The target is the ATPase component of a Mn/Zn ABC-type transporter from Petrotogaceae.

Target sequence: MKKEKVISVNNLNYSVEDNEILKFITFDIYKKDFVGIIGPNGAGKSTLIKILIGEIENYQGKVEINGKIGYVPQKDEFDRTFPIKAYEVVLMGMYKSVGLLKRYKKSDIEKVRETMKKLNIEYLFDRNVGKLSGGEYQKVSLARALVSDPDILILDEPEAGVDKKGQNMIYDILERLNDELGLTIILVSHDISMVVKKTNKVMCLNRTLHCHKNAIDVTADDLKNIYAEEMEILVHINQPLKVVSKND

Starting nanobody, numbered sequentially along its chain: QVQLVESGGGLVQAGGSLRLSCAASGSNVDNMINGWYRQAPGKERELVAAITYLGTLVYADSVKGRFTISRDNAKNTVYLQMNSLKPEDTAVYYCNFNLLLLIKNRFYYYAYWGKGTPVTVSS

This is the structural model for those sequences.
């Protein structure tokens, strides 16, 4: 079976008031790819995501998306003190607005429960969102993105505001979703070691696309080209990026 | 434009009851999260009771069993029945409606507040 393109970007350019945010971006993403997007702050990573999810439409070039997108944003987009239950947040992923929630089916609620069960958060079903830990909320947000059975999952820095144990759980879930369910995943992350270890493709973004290659082929030079003044010490530059596992 | 008008506040002795009303115009009460908040002098505004998107009731622990939130869709009005009032329930009570939309994978948030109705519970 030939690989199916799910995202095709050709000569994408985007500027705001003469500030060039993205230039000459061209890439394809195929079904079941697990792509990590890395780059410094201000590299255009969030802008690229906003274009892919349809939030930004006034760009030049062509962007073609074949499939339903589930999106996990970097931070809360609403006040978590709102009197809303975790299951209601997840259910919103099946509908466009609060008004549509009143026309839900019982099967929709069961779908929400099943999705939360797969992420080991069913115990949060009736929990007020304001009482969730950062890691618990991230799993609820992930469940919301998954409940509509998307073809493509896009995550913007899911590690932010989550302790290391919670981060590792999220990364393991994403790897399982990709490996076992064949979900196409695009991950924006500042955790370079995790990206190289868990993803199969890496995109090095800093206004332009400096690399787009298999994760095993990423070099220290690729990182220097986009992180020059922000580069931390990397070990064993004569191999694909080698990350010393703390737990081994 | 959504407008919220509270009524029913006032002075009451401890152990007494009050019923607060919030009449809404410009939107239906059942299209939004309906809530009552309160703020005592020198304290932060706190949630008292709410009706979620799907009609689930939420209460602060301090009022559970004593207060009841309800709504009347035909009158476009939300109520807070306050029984067994205590001096620590003294506060300005605010009606609050929230509209939360998910459009193209982004949340849009709108909040509407009443001007508040004072409640004083004397010992």
């Amino acid at each position: 079976m030939k690989k199916e393109k799910v995202i095709s970007v050709n000569n994408l350019n985007y500027s705001v008031e003469d500030n060039e945010i993205l230039k000459f971006i061209t890439f394809d993403i195929y079904k079941k790819d697990f792509v990590g997007i890395i780059g410094p702050n201000g590299a255009g990573k969030s802008t690229l995501i906003k274009i892919l999810i349809g939030e930004i439409e006034n760009y030049q070039g062509k962007v073609e998306i074949n499939g339903k997108i589930g999106y996990v944003p970097q931070k809360d987009e609403f006040d978590r003190t709102f009197p809303i239950k975790a299951y209601e947040v997840v259910l919103m992923g099946m509908y466009k607005s609060v008004g549509l929630l009143k026309r839900y089916k019982k099967s929709d609620i069961e779908k929400v429960r099943e999705t939360m069960k797969k992420l080991n958060i069913e115990y949060l079903f009736d929990r007020n969102v304001g009482k969730l830990s950062g890691g618990e909320y991230q799993k609820v947000s992930l469940a919301r993105a998954l409940v509509s059975d998307p073809d493509i999952l896009i995550l913007d820095e899911p590690e932010a505001g989550v302790d290391k144990k919670g981060q590792n759980m999220i990364y393991d879930i994403l790897e399982r979703l990709n490996d076992e369910l064949g979900l196409t995943i695009i991950l924006v992350s500042h955790d370079i070691s995790m990206v190289v270890k868990k993803t199969n493709k890496v995109m090095c973004l800093n206004r332009t696309l400096h690399c787009h290659k298999n994760a095993i082929d990423v070099t220290a030079d690729d990182l220097k080209n986009i992180y020059a003044e922000e580069m931390e010490i990397l070990v064993h530059i004569n191999q694909p990026l080698k990350v010393v596992s703390k737990n081994d | 434009q959504v407008q919220l008008v509270e009524s029913g506040g006032g002075l009451v002795q401890a152990g007494g009851s009050l019923r607060l009303s919030c009449a809404a115009s410009g939107s239906n009460v059942d299209n939004m999260i309906n809530g009552w908040y309160r703020q005592a002098p020198g304290k932060e505004r706190e949630l008292v009771a709410a009706i979620t998107y799907l009609g689930t009731l939420v209460y602060a622990d301090s009022v559970k069993g004593r207060f009841t939130i309800s709504r009347d869709n035909a009158k476009n009005t939300v109520y807070l029945q306050m029984n067994s009032l205590k001096p620590e329930d003294t506060a300005v009570y605010y009606c609050n409606f929230n509209l939360l939309l998910l459009i193209k994978n982004r949340f849009y948030y709108y909040a509407y507040w009443g001007k508040g109705t004072p409640v004083t519970v004397s010992s």

All structures and binding outcomes here are computed predictions, with no measurements behind them.

## Mutant 1

Binder L54, in CDR2, lies against target Y87, E88, L101 and Y104, and its backbone hydrogen-bonds to E88. In your opinion, does L54→A push affinity up or down?

Result: Down, by prediction. No reliable pose emerges, but alanine is probably too short to cover this patch. The starting nanobody remains the parent, the best design so far.

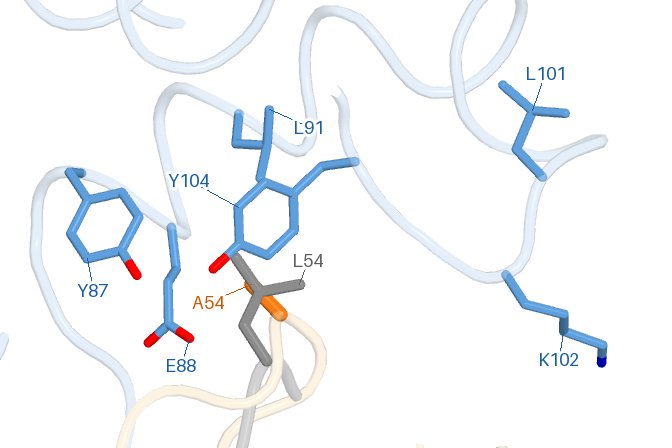
L54→A beside target Y87, E88, L101 and Y104, with the old side chain gray, the new one orange and target residues blue. Each close-up shows one of several predicted models, with close polar atoms joined by dashes; some don't hold up in repeat predictions, and the text doesn't count them.

## Mutant 2

Binder I33 (CDR1) and A50 (CDR2) touch target P83, while CDR3 residues N98 and L102 touch target F82 and M92, respectively. Will I33→L/A50→L/N98→S/L102→E let the binder engage the target more strongly?

Result: No, it is predicted to bind less strongly, and its placement is uncertain. A charge beside nonpolar M92 could be costly, though no single edit can be blamed. The parent stays.

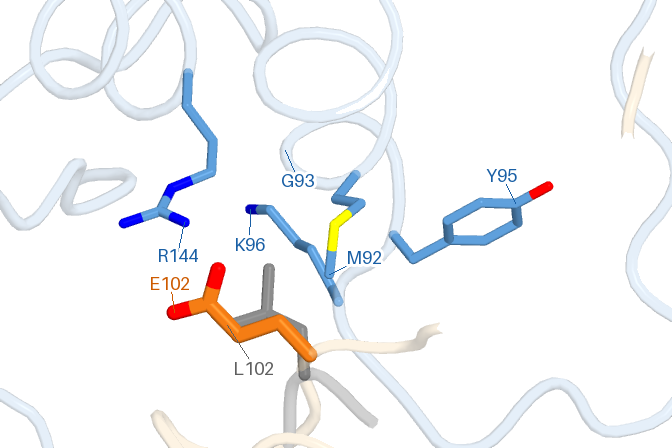
L102→E near target M92, Y95, K96 and R144.

## Mutant 3

Binder K104, in CDR3, forms a salt bridge with target E57. Suppose K104→Y were introduced. What would happen to binding?

Result: It is predicted to improve greatly, and this mutant becomes the parent. The tyrosine lies against target I53, G54 and E55 and hydrogen-bonds to the G54 backbone, while several other contacts rearrange. A broad ring with a polar tip probably gains more from this surface than a flexible lysine gains from its charge.

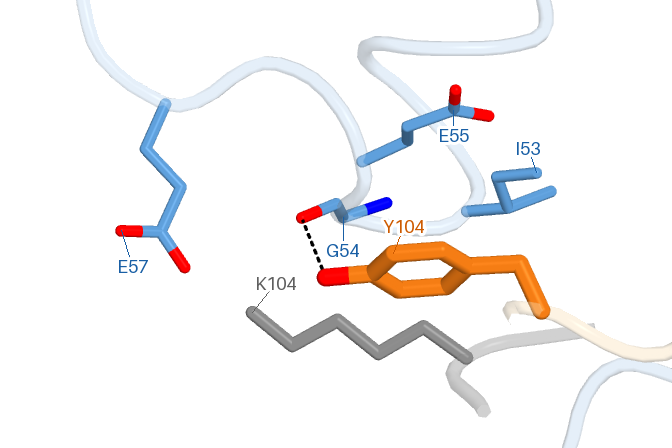
K104→Y beside target I53, G54, E55 and E57.

## Mutant 4

In the new parent, binder L54 touches target E88, L101 and Y104. Does L54→A move affinity up or down in this setting?

Result: Predicted affinity goes sharply down, so leucine stays. Alanine reaches only target E88, and binder D30 and Y53 lose contact with target K102. Leucine's length seems necessary to reach the hydrophobic side chains here.

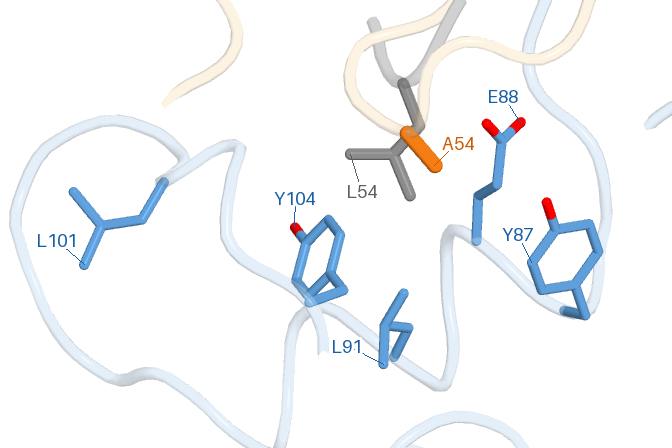
L54→A among target Y87, E88, L91, L101 and Y104.

## Mutant 5

In CDR2, binder Y53 contacts target V98, L101 and K102, while binder V58 only grazes target K85 and N128. In CDR3, F107 meets target F78, M92 and R144, and Y109 meets target F78 and F82. Will Y53→F/V58→W/F107→L/Y109→E make the binder hold on more strongly?

Result: Yes, more strongly in the prediction, and all four edits carry forward. F53 sits among target I84, M92, V98 and L101, and W58 reaches target P83. L107 and E109 both touch target F78 and form backbone-to-backbone hydrogen bonds with target E77, with further bonds to target D76 and D79, respectively. Backbone pairing and better nonpolar packing may both help, but their contributions cannot be separated.

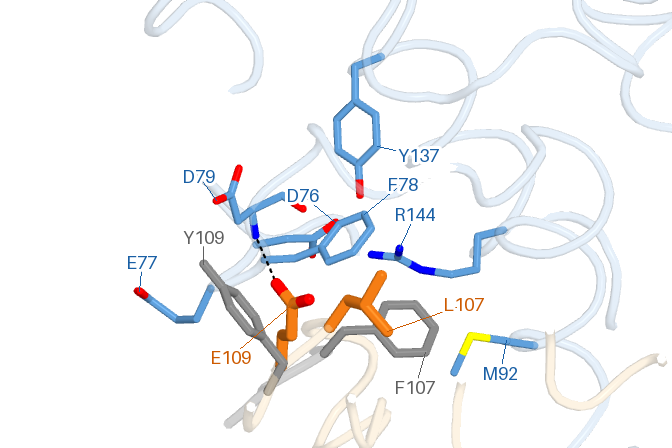
F107→L/Y109→E with target D76, E77, F78, D79, M92 and R144.

## Mutant 6

Binder F53 rests against target I84, M92, V98 and L101. In CDR3, N98 touches target F82, L100 touches target F78 and M92, and Y104 covers target I53 through E55. Suppose the binder carried F53→D/N98→M/L100→I/Y104→L. How would binding respond?

Result: It is expected to weaken greatly, so the parent stays. There is no dependable pose to inspect. Aspartate in a hydrophobic patch and the loss of the tyrosine ring are both plausible causes.

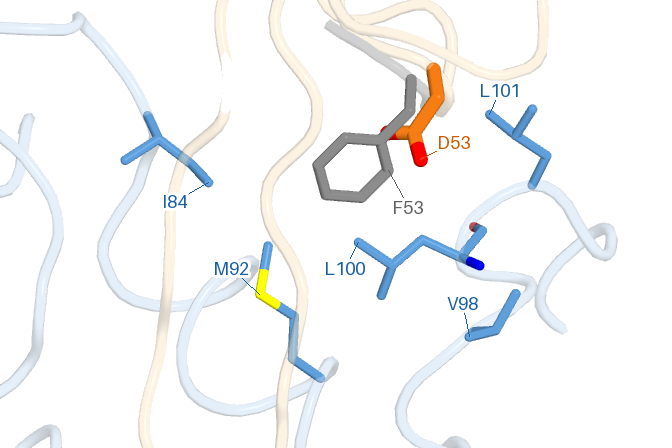
F53→D among target I84, M92, V98 and L101.

## Mutant 7

Binder I33, in CDR1, touches target F82 and I84. Would you expect I33→N to push affinity up or down?

Result: Up, as computed, and this becomes the parent. Asparagine keeps only the F82 contact. Elsewhere, binder N31 reaches target V98 and binder R106 reaches target E77, while binder L100 leaves target F78. These shifts do not clearly explain the gain.

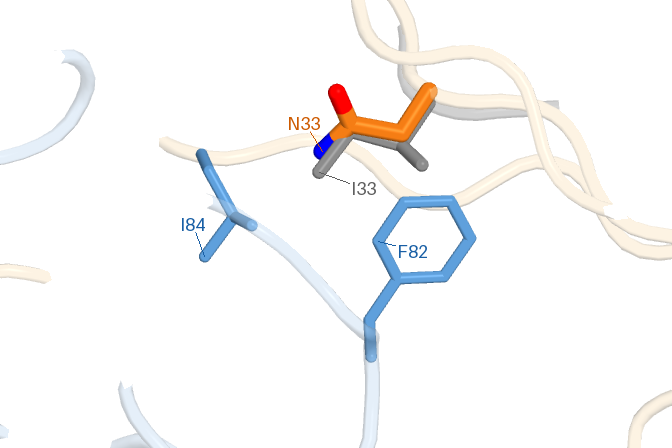
I33→N beside target F82 and I84.

## Mutant 8

Binder N98, in CDR3, leans on target F82. Will N98→R let the binder engage more strongly?

Result: No, about as strongly by prediction, and the parent is kept. Arginine still touches F82 and adds a salt bridge with target D79. The cost of ordering a long side chain and stripping water from the charges may cancel the benefit.

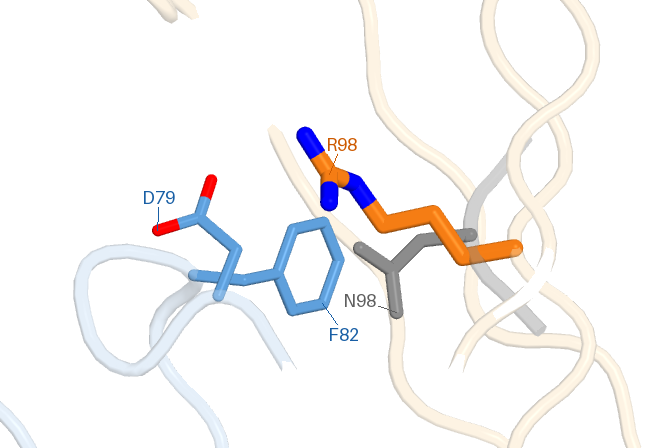
N98→R beside target D79 and F82.

## Mutant 9

Binder Y104, in CDR3, now lies against target G54 and E55. Suppose Y104→F removed its hydroxyl. What would happen to binding?

Result: Little change is predicted, and tyrosine stays. Phenylalanine covers target I53, G54 and E55, suggesting that the ring matters more than the hydroxyl.

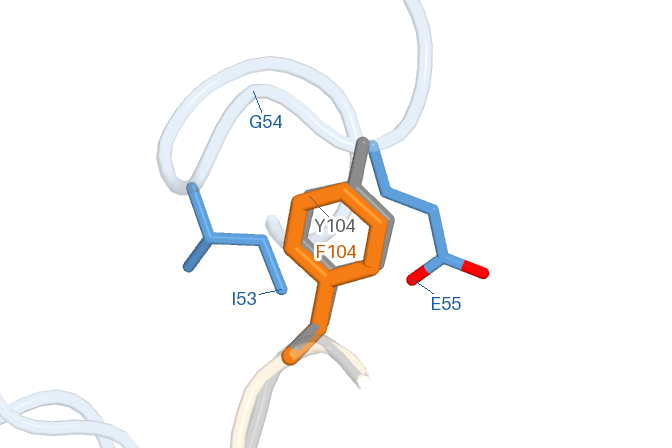
Y104→F against target I53, G54 and E55.

## Mutant 10

Binder F53 contacts target I84, M92 and L101. In CDR3, L100 touches target M92, Y108 touches target E77, and E109 rests on target F78 while hydrogen-bonding to the target backbone at E77 and D79. Do you think F53→L/L100→F/Y108→Q/E109→P sends affinity up or down?

Result: Far down in the prediction, leaving the parent in place. L53 shifts to target V98, L101 and K102, and F100 to target F78, D79 and I84, so both leave M92. Q108 scarcely reaches E77, and P109 touches E77 and F78 without hydrogen bonds. Proline lacks a backbone NH and may disrupt the pairing, though any of the four edits could contribute.

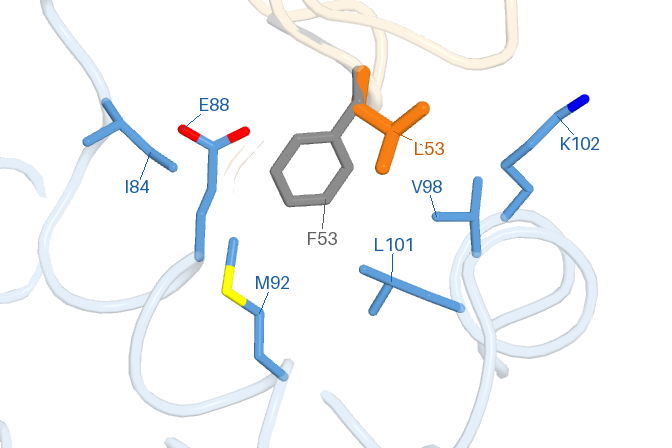
F53→L with target I84, M92, V98, L101 and K102.

## Mutant 11

Binder N33, in CDR1, touches target F82. Will N33→W give a stronger grip on the target?

Result: No, predicted binding is much weaker, and asparagine stays. Tryptophan trades F82 for target I84, which binder F53 no longer touches. The bulky ring probably crowds its neighbor out of position.

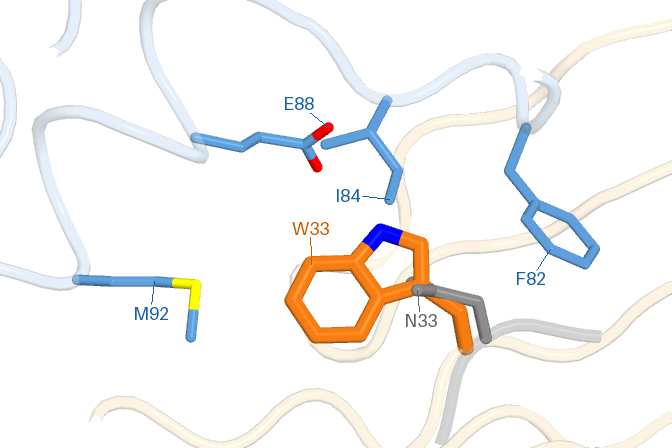
N33→W near target F82, I84, E88 and M92.

## Mutant 12

Binder T52, in CDR2, touches target E88 and hydrogen-bonds to it. If T52→I were introduced, what would become of binding?

Result: It is expected to weaken, so threonine stays. Isoleucine contacts target F82, P83 and I84 instead, while binder A50, T56 and N98 lose contacts. The new nonpolar packing apparently cannot make up for these losses and the missing hydroxyl bond to glutamate.

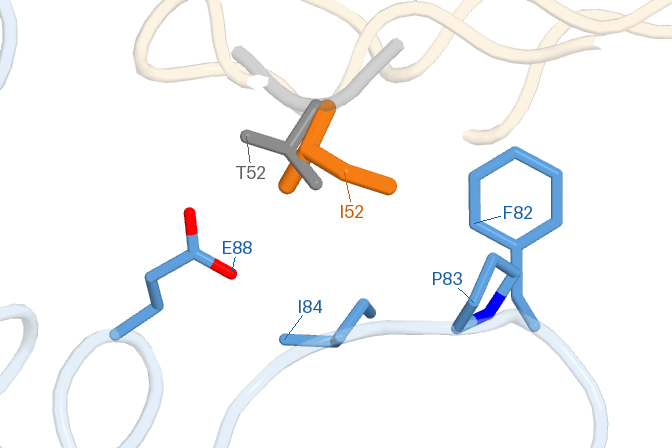
T52→I with target F82, P83, I84 and E88.

## Mutant 13

Binder G35, in CDR1, only brushes target F82. Which way do you think G35→S pushes affinity?

Result: Down, as modelled, and glycine stays. Serine also makes little contact with F82, and binder D30 even gains a salt bridge with target K102. The contacts do not account for the decline.

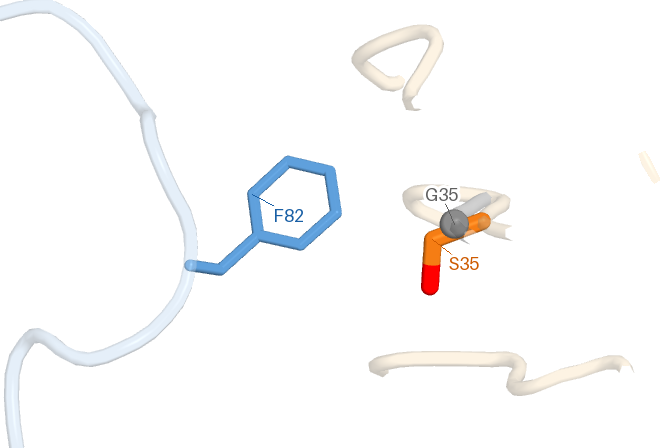
G35→S near target F82.

## Mutant 14

In CDR3, binder N98 touches target F82. Binder N105 rests on target Y71, hydrogen-bonds to that residue's backbone, and uses its own backbone to bond to target R144. Will N98→R/N105→G let the binder engage more strongly?

Result: Yes, stronger binding is predicted, and this becomes the parent. R98 forms a salt bridge with target D79, while G105 gives up Y71 but keeps the bond to R144. Since N98→R alone changes little, the gain points to glycine, by itself or together with arginine. Its backbone freedom may let the loop turn with less strain.

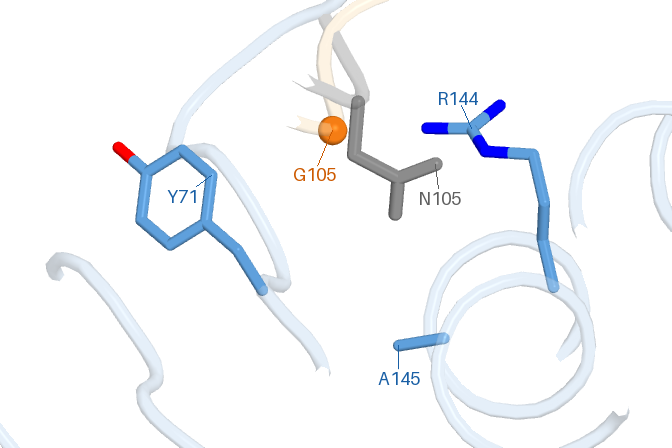
N105→G beside target Y71, R144 and A145.

## Mutant 15

Binder N28, in CDR1, has no lasting contact with the target. Suppose N28→E were introduced. What would happen to binding?

Result: Hardly any change is predicted, and the parent stays. Glutamate finds no steady partner either, probably because the position lies outside the interface. Binder L102 loses contact with target M92 at no evident cost.

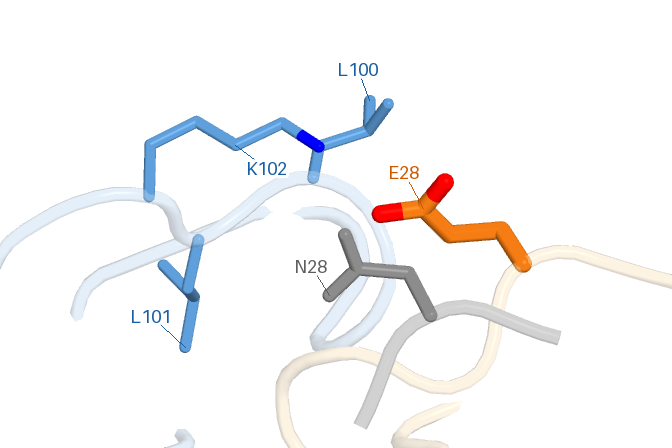
N28→E with target L100, L101 and K102.

## What this target wants

The best design overall is mutant 14, which carries I33→N/Y53→F/V58→W/N98→R/K104→Y/N105→G/F107→L/Y109→E. It is predicted to bind far better than the starting nanobody, and its interface is modelled with confidence.

Final sequence: QVQLVESGGGLVQAGGSLRLSCAASGSNVDNMNNGWYRQAPGKERELVAAITFLGTLWYADSVKGRFTISRDNAKNTVYLQMNSLKPEDTAVYYCNFRLLLLIYGRLYEYAYWGKGTPVTVSS

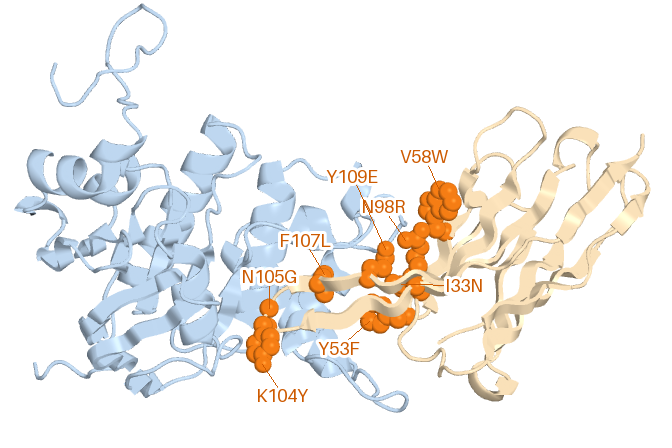
The whole final complex, with the target pale blue, the binder pale orange and side chains that differ from the start as orange spheres.

In CDR2, the predictions favor hydrophobic side chains beside a polar anchor. Binder L54 reaches target Y87, L91 and Y104, binder F53 covers target I84 and M92, and binder T52 and T56 hydrogen-bond to target E88. Binder A50 and W58 rest on target P83. Near target F82, CDR1 does best with asparagine at 33 and glycine at 35.

In CDR3, they favor an aromatic ring at 104 against target I53 through E55, followed by glycine, tested only alongside R98. Binder leucines 100, 102 and 107 gather around target M92, and the backbone at 107 and 109 pairs with that of target E77. Binder F53, W58, L107 and E109 are supported as a group.

The predictions disfavor shortening binder L54, replacing T52 with a nonpolar residue, putting a bulky ring at 33 or enlarging G35. Acidic residues at 53 or 102 and proline at 109 are also suspect, though each appears only in combination. An added salt bridge alone does not ensure better predicted binding.